Mutating a nanobody against a reductase C-terminal domain-containing protein

The target is a reductase C-terminal domain-containing protein from Streptomycetaceae.

Target sequence: MALLPADGFVAQFMTQDGGRYTEPLICWREDDTCVYGMVLHKGSLRRAEALNGFLNYRTAEEQAERRLHAVG

Starting nanobody, numbered sequentially along the chain: QVQLQESGGGLVQPGGSLRLSCAASGSISGIHITGWYRQDPGKGRELVALIFSSGATLYAGSVKGRFTISRDNAKNTVYLEMSSLKPEDTAVYYCNAAKRVGSTSYEHFWGQGTQVTVSS

Structure prediction before any mutation:
């Protein structure tokens, strides 16, 4: 098992009311031939794909674009 | 600078197959993650598949078991073999390379995209 940098990546989730949000990846966890994105959830490092509402991964460039549009 | 050139897109019937290629050139030393993203009109780019420098892979749930990412190091080329294609796979597919910058970050490089259309 290896932990790898994940700067520039986010996990996207859906809320119960159909909204969307992202969480930054803390790291990638590599297990043999598989890789998992890890996020901080309630103080613990968790696989993003195991959390409710998980949609997919995205690059942080899209997160930055959304923040600029939301602020502006 | 890293240049990425995608190829292999096209029109295919449901159930068909396509192979996308992403050839990397330029300052390619230090590329740690290469992968494919796709974008429907009016939506953001979503992950399809990644391959890490170790050879380990990650697939979006919607494509797992149908798509395979692989790498040919001699040609500096990453492939996406797509099978059992569905209309919902229709999108512009973009290649992305993440080059290590320091110990904690990546610089991302994108190709121009290749259209995949799955339609009767």
């Amino acid at each position: 098992m290896a932990l790898l940098p994940a700067d520039g990546f986010v996990a996207q989730f859906m809320t119960q009311d159909g909204g969307r949000y992202t969480e930054p990846l803390i790291c990638w966890r590599e297990d043999d031939t598989c890789v998992y994105g890890m996020v901080l959830h309630k103080g613990s490092l968790r696989r993003a794909e195991a959390l409710n509402g998980f949609l997919n991964y995205r690059t942080a460039e899209e997160q930055a674009e959304r923040r600029l549009h939301a602020v502006g | 600078q890293v240049q990425l050139q995608e190829s292999g897109g096209g029109l295919v019937q449901p159930g068909g197959s396509l192979r996308l290629s992403c050839a990397a050139s330029g300052s390619i030393s230090g590329i740690h993650i290469t992968g494919w993203y796709r974008q429907d009109p009016g939506k953001g780019r979503e992950l399809v598949a990644l391959i890490f420098s170790s050879g380990a892979t990650l697939y979006a749930g919607s494509v797992k078991g149908r798509f395979t990412i692989s790498r040919d190091n001699a040609k500096n080329t990453v492939y996406l073999e797509m099978s059992s294609l569905k209309p919902e796979d229709t999108a512009v597919y973009y290649c992305n390379a993440a080059k290590r910058v320091g110990s904690t970050s990546y610089e991302h490089f994108w190709g121009q995209g290749t259209q995949v259309t799955v339609s009767s």

All structures and binding outcomes here are a model's predictions, not measurements.

Step 1. S105N lengthens a small polar residue in the binder's CDR3, where Ser105 rests against Asp7 in a target loop. Computed binding holds about level. Asn105 only grazes Asp7, so the amide appears to find no useful partner. The starting sequence remains the working design.

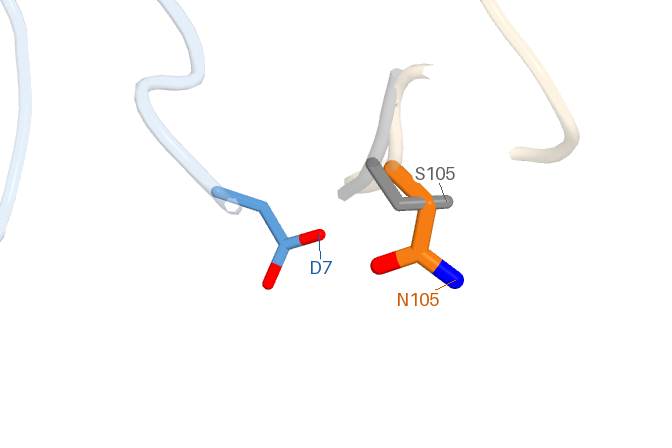
S105N beside target Asp7, with the old side chain in gray, the new one in orange and the target in blue. Each close-up shows one of several predicted models, with close polar atoms joined by dashes; the text follows the consensus of the predictions, so the two can differ.

Step 2. Y106N replaces a CDR3 aromatic ring with a short amide. Tyr106 hydrogen-bonds to the backbone of target Pro5 and lies against Pro5 and Phe9. Computed binding goes up, and the mutation enters the working design. Asn106 gives up the ring's packing but bonds to the backbone of both Pro5 and Asp7. Binder His108 also gains a bond to the Asp7 backbone, binder Ala98 meets Phe9, and binder His32 shifts from target Leu4 to Pro5. Better hydrogen bonding along this loop seems to outweigh the loss of binder Thr57's backbone bonds to target Thr33 and Val35.

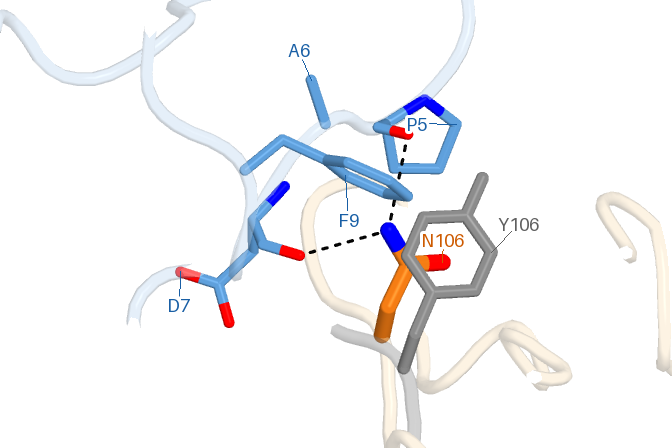
Y106N with target Pro5, Ala6, Asp7 and Phe9.

Step 3. A98S adds a hydroxyl to the CDR3 alanine that now touches target Phe9. Computed binding goes down sharply, so alanine stays. Ser98 hardly reaches the ring, and contacts vanish between binder His32 and target Pro5 and between binder His108 and target Gly8. A polar group is probably costly to bury beside this hydrophobic side chain.

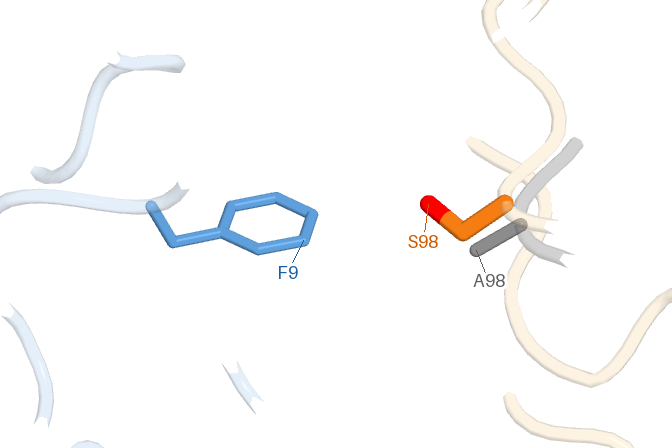
A98S next to target Phe9.

Step 4. I33L moves the branch point of a CDR1 side chain that also leans on target Phe9. The result is a drop in computed binding, and the mutation is discarded. Leu33 keeps Phe9 and reaches target Trp28, but binder Ala98 loses its contact with Phe9. Leucine's shape may disturb the packing around that ring more than the added contact repays.

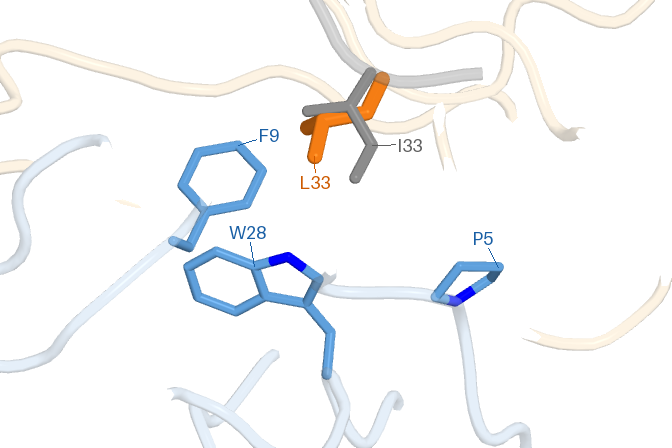
I33L among target Pro5, Phe9 and Trp28.

Step 5. F52I puts a smaller, aliphatic side chain in CDR2, where Phe52 covers the target strand residues Leu4, Trp28 and Val35. Computed binding rises, and the working design now carries Y106N+F52I. Ile52 keeps Leu4 and Val35 and trades Trp28 for target Glu30. Binder Arg45 gains a backbone-to-backbone bond with target Thr59, binder Tyr37 moves from Thr59 to target Phe9, binder Ile33 leaves Phe9, and binder His32 returns from target Pro5 to Leu4. Less bulk plausibly lets the framework settle more favorably against the target's strands.

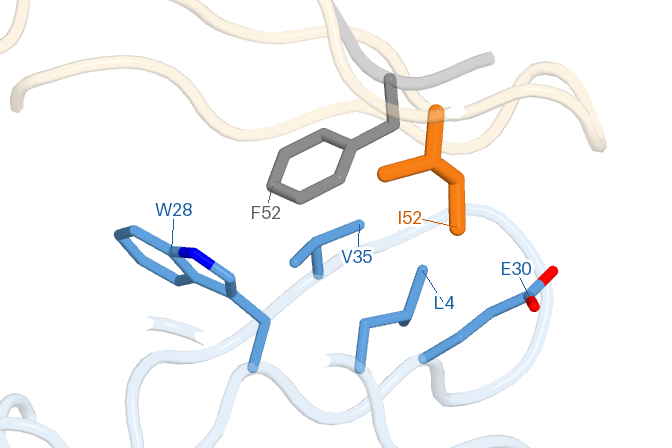
F52I with target Leu4, Trp28, Glu30 and Val35.

Step 6. S103R introduces a long, positive side chain at a CDR3 serine that just brushes target Pro5. There is no real change in computed binding, and serine is retained. Arg103 makes the same marginal contact, which suggests that the position is too peripheral for the charge to matter.

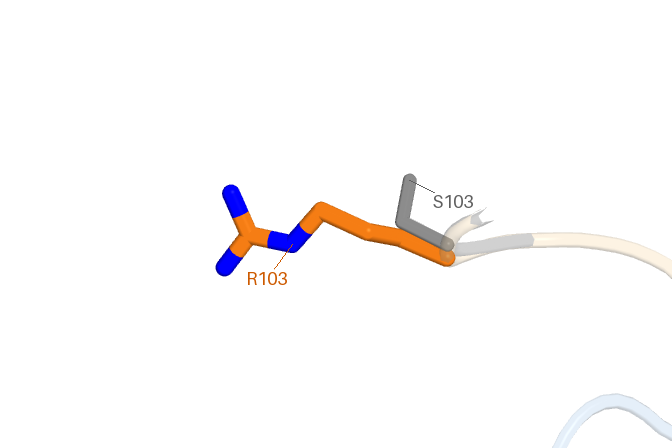
S103R, with no target residue near enough to draw.

Step 7. H108R alters a CDR3 histidine that hydrogen-bonds to the backbone of target Asp7 and sits against Phe9. Computed binding falls steeply, and the working design keeps His108. Arg108 has no stable contact with the target. Its polar end probably lies too far out to make the same backbone bond, and its length may be hard to accommodate beside Phe9.

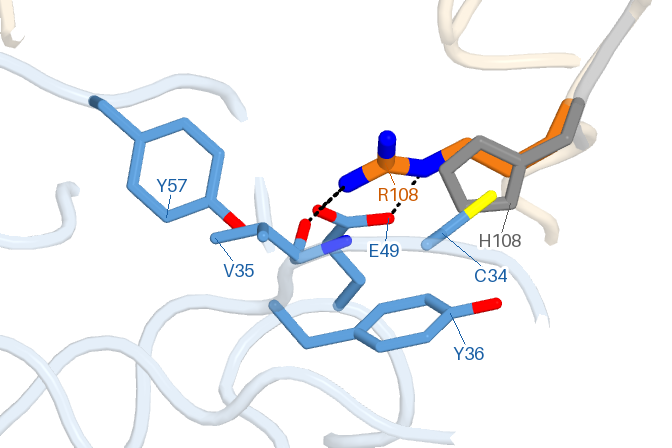
H108R, with the previous binder superimposed on the new pose and target Cys34, Val35, Tyr36, Glu49 and Tyr57 drawn.

Step 8. S105N is applied to the current working design, in which Ser105 only skims target Pro5 and Asp7. Computed binding stays about where it is, and the mutation is not kept. Asn105 is just as loosely associated with both residues, so the altered neighboring position apparently gives the amide nothing new to do.

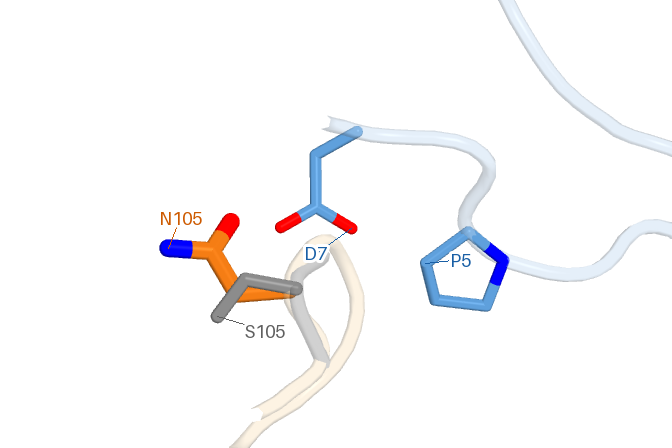
S105N near target Pro5 and Asp7.

Step 9. S105G removes the side chain from that same serine at the edge of target Pro5 and Asp7. This leaves computed binding essentially unchanged, and Ser105 remains. Gly105 still lightly touches both residues. Neither the lost hydroxyl nor the added backbone freedom seems to count for much.

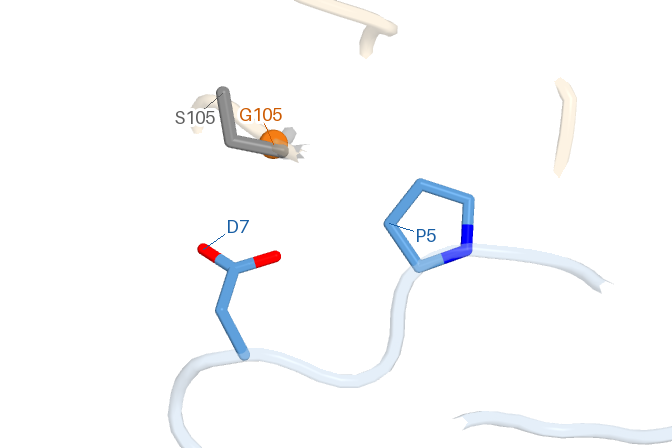
G-for-S replacement S105G alongside target Pro5 and Asp7.

Step 10. L58V shortens a CDR2 leucine that spans a hydrophobic patch of target Trp28, Val35 and Tyr57. Computed binding goes down, and the mutation is dropped. Val58 holds Val35 and Tyr57 but misses Trp28. Binder Leu50 also loses Val35, and binder Arg45 and Glu46 lose hydrogen bonds to target Thr59 and Asn56, respectively. Binder His32, Ile33 and Tyr37 regain the contacts they had before step 5. Valine is likely too short to fill the patch, and the interface shifts in response.

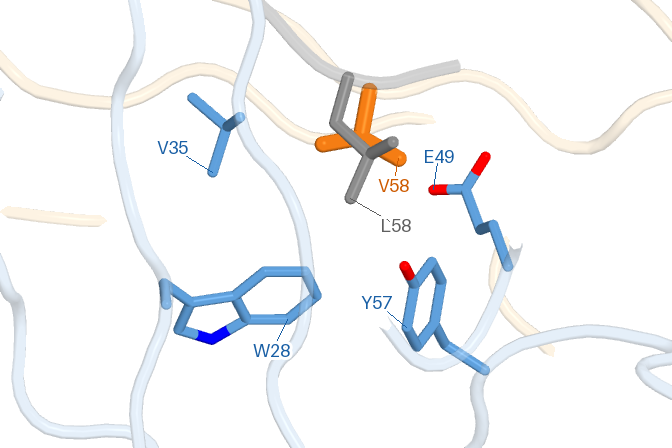
L58V with target Trp28, Val35, Glu49 and Tyr57.

Step 11. L58F places an aromatic ring where Leu58 meets target Trp28, Val35 and Tyr57. A large fall in computed binding follows, so leucine stays. Phe58 retains only Tyr57. Binder Arg45 loses its backbone bonding to target Thr59, and binder Tyr37 moves from target Phe9 back to Thr59. The rigid ring seems unable to fit where leucine does, undoing much of the rearrangement from step 5.

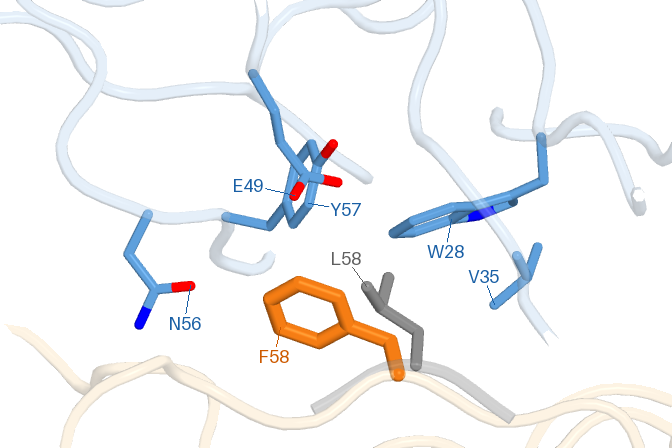
L58F amid target Trp28, Val35, Glu49, Asn56 and Tyr57.

Step 12. L58I keeps the size and hydrophobicity of the leucine on target Trp28, Val35 and Tyr57, but branches closer to the backbone. Computed binding declines, and the working design is unaltered. Like valine, Ile58 touches Val35 and Tyr57 without Trp28, and binder Leu50 comes off Val35. All three replacements lose Trp28, which points to leucine's particular shape as the feature this patch favors.

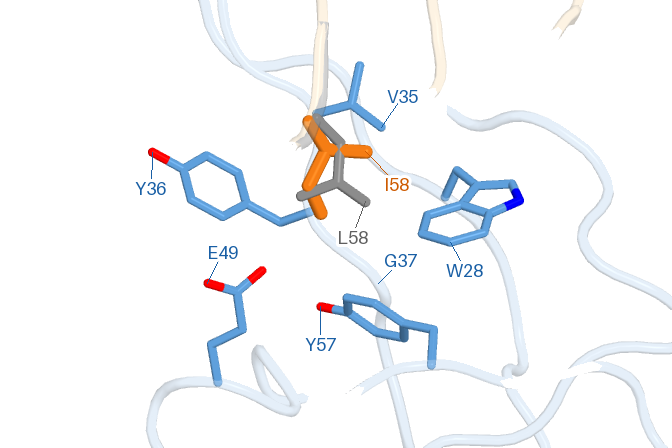
L58I with nearby target residues including Trp28, Val35 and Tyr57.

Step 13. S54T adds a methyl group to a CDR2 serine that hydrogen-bonds to target Glu30. Computed binding is much the same, and serine is kept. Thr54 preserves the bond and also presses against Glu30. A little extra packing on a charged side chain evidently offers little.

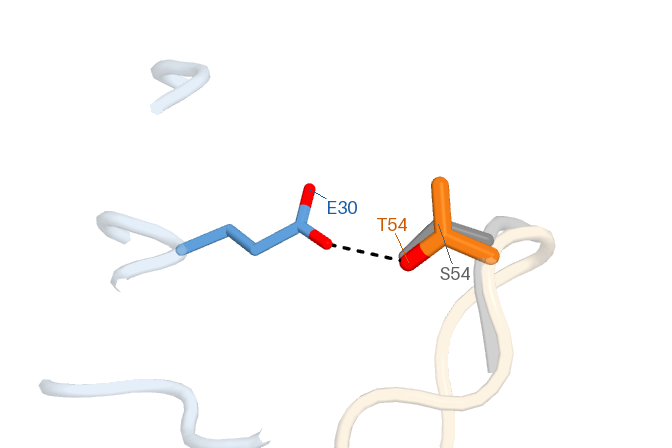
S54T beside target Glu30.

Step 14. S103T adds a branch to the CDR3 serine in glancing contact with target Pro5. Computed binding shows no clear movement, and the mutation is set aside. Thr103 scarcely reaches Pro5, like serine and arginine before it, consistent with a position outside the main interface.

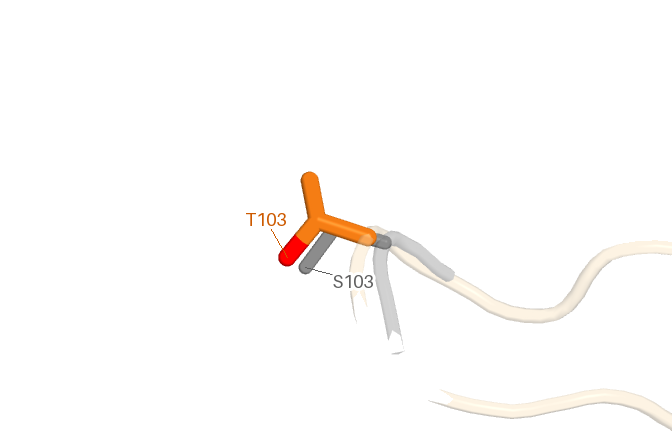
S103T, with no target residue within drawing distance.

Step 15. N106R puts a long, positive side chain near target Asp7. The existing Asn106 lies against target Pro5, bonds to its backbone, and bonds to Asp7 through both its own side chain and its backbone. Computed binding goes down a long way, so Asn106 is retained. Arg106 forms a salt bridge with Asp7 and still touches Pro5, but the earlier hydrogen bonds are gone. Taken with tyrosine, this suggests that a compact amide suits the loop better than a large residue, even one of complementary charge.

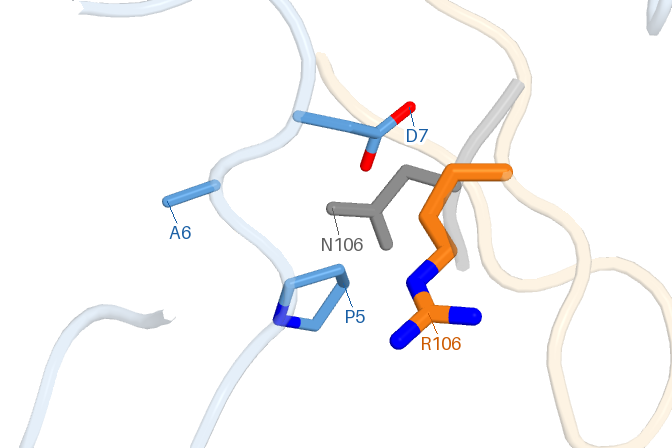
N106R with target Pro5, Ala6 and Asp7.

Step 16. S105E brings a negative charge to the CDR3 serine that grazes target Pro5 and Asp7. The effect on computed binding is negligible, and serine stays. Glu105 remains on the fringe of both residues. It can probably point into solvent and avoid repulsion from Asp7.

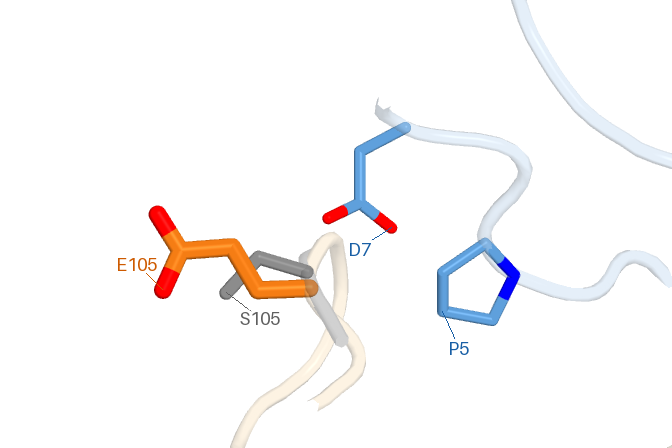
S105E near target Pro5 and Asp7.

Step 17. T104V exchanges a hydroxyl for a methyl in CDR3, where Thr104 has only faint contact with target Pro5 and Asp7. Computed binding holds steady, and the mutation is not carried forward. Val104 is no more engaged than threonine, so the added hydrophobic surface appears to have little to pack against.

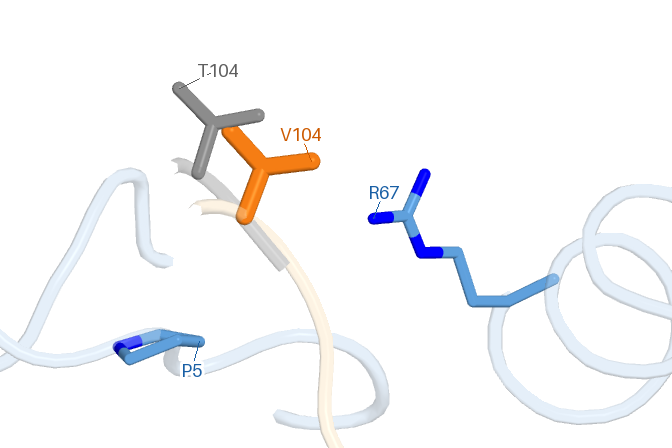
T104V with target Pro5 and Arg67.

Step 18. H108N substitutes an amide for the CDR3 histidine ring that bonds to the backbone of target Asp7 and rests on Phe9. Computed binding goes up, and the mutation joins the working design. Asn108 preserves both interactions, while binder Asn106 gains packing against Asp7 and binder Trp110, in the framework, reaches Phe9. In contrast to arginine, the smaller residue seems to supply the hydrogen bond while leaving room for its neighbors to close in.

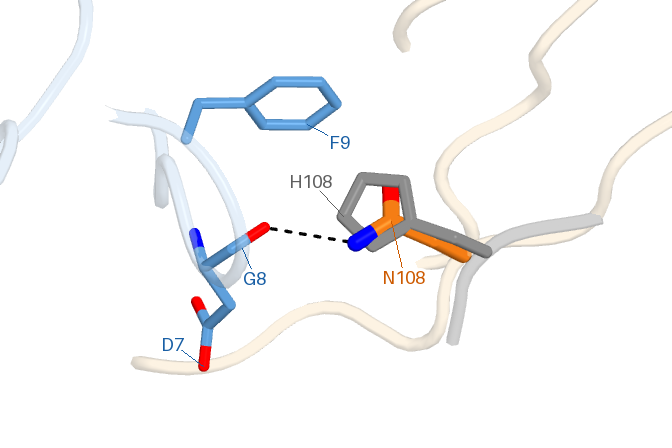
H108N beside target Asp7, Gly8 and Phe9.

Step 19. S54G removes the CDR2 hydroxyl that bonds to target Glu30. Computed binding is about the same, and Ser54 stays. Gly54 loses the bond and is left with minimal contact. Since serine, threonine and glycine perform alike, that bond probably contributes little, perhaps because water can satisfy the glutamate as well.

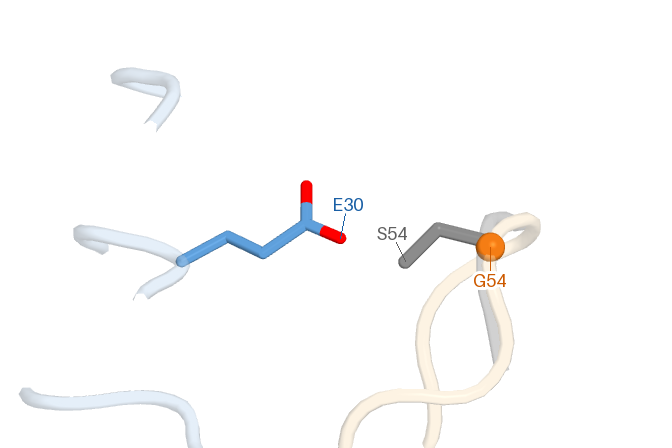
S54G next to target Glu30.

The best design overall is F52I+Y106N+H108N. Its computed binding is far above that of the starting nanobody, and its interface is predicted with confidence.

Final sequence: QVQLQESGGGLVQPGGSLRLSCAASGSISGIHITGWYRQDPGKGRELVALIISSGATLYAGSVKGRFTISRDNAKNTVYLEMSSLKPEDTAVYYCNAAKRVGSTSNENFWGQGTQVTVSS

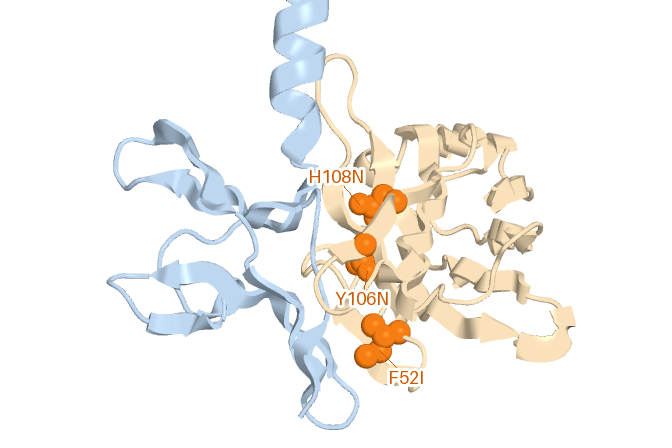
The final complex, with the target in pale blue, the binder in pale orange and the side chains of F52I+Y106N+H108N as orange spheres.

Along the target loop from Pro5 to Gly8, the predictions favor short, neutral hydrogen-bonding side chains, with asparagine the best tried at both binder positions 106 and 108. The adjacent target Phe9 is met by binder Tyr37, Asn108 and Trp110 in the final model. Earlier steps near that ring favor alanine over serine at binder position 98 and isoleucine over leucine at 33.

Against the target's hydrophobic Leu4, Trp28, Val35 and Tyr57, they favor aliphatic side chains of specific shape: isoleucine at binder position 52 and leucine at 58, supported by binder Leu50. The modelled interface also includes backbone pairing of binder Thr57 with target Thr33 and Val35, binder Leu47 with target Tyr57, and binder Arg45 with target Thr59, plus a salt bridge from binder Glu46 to target Arg58. No mutation tests these directly.

Binder positions 54 and 103 to 105 tolerate every substitution tried without a predicted gain. For computed binding, the changes to avoid are arginine at 106 or 108, a hydroxyl at 98, leucine at 33, and a shorter, differently branched or aromatic replacement for Leu58.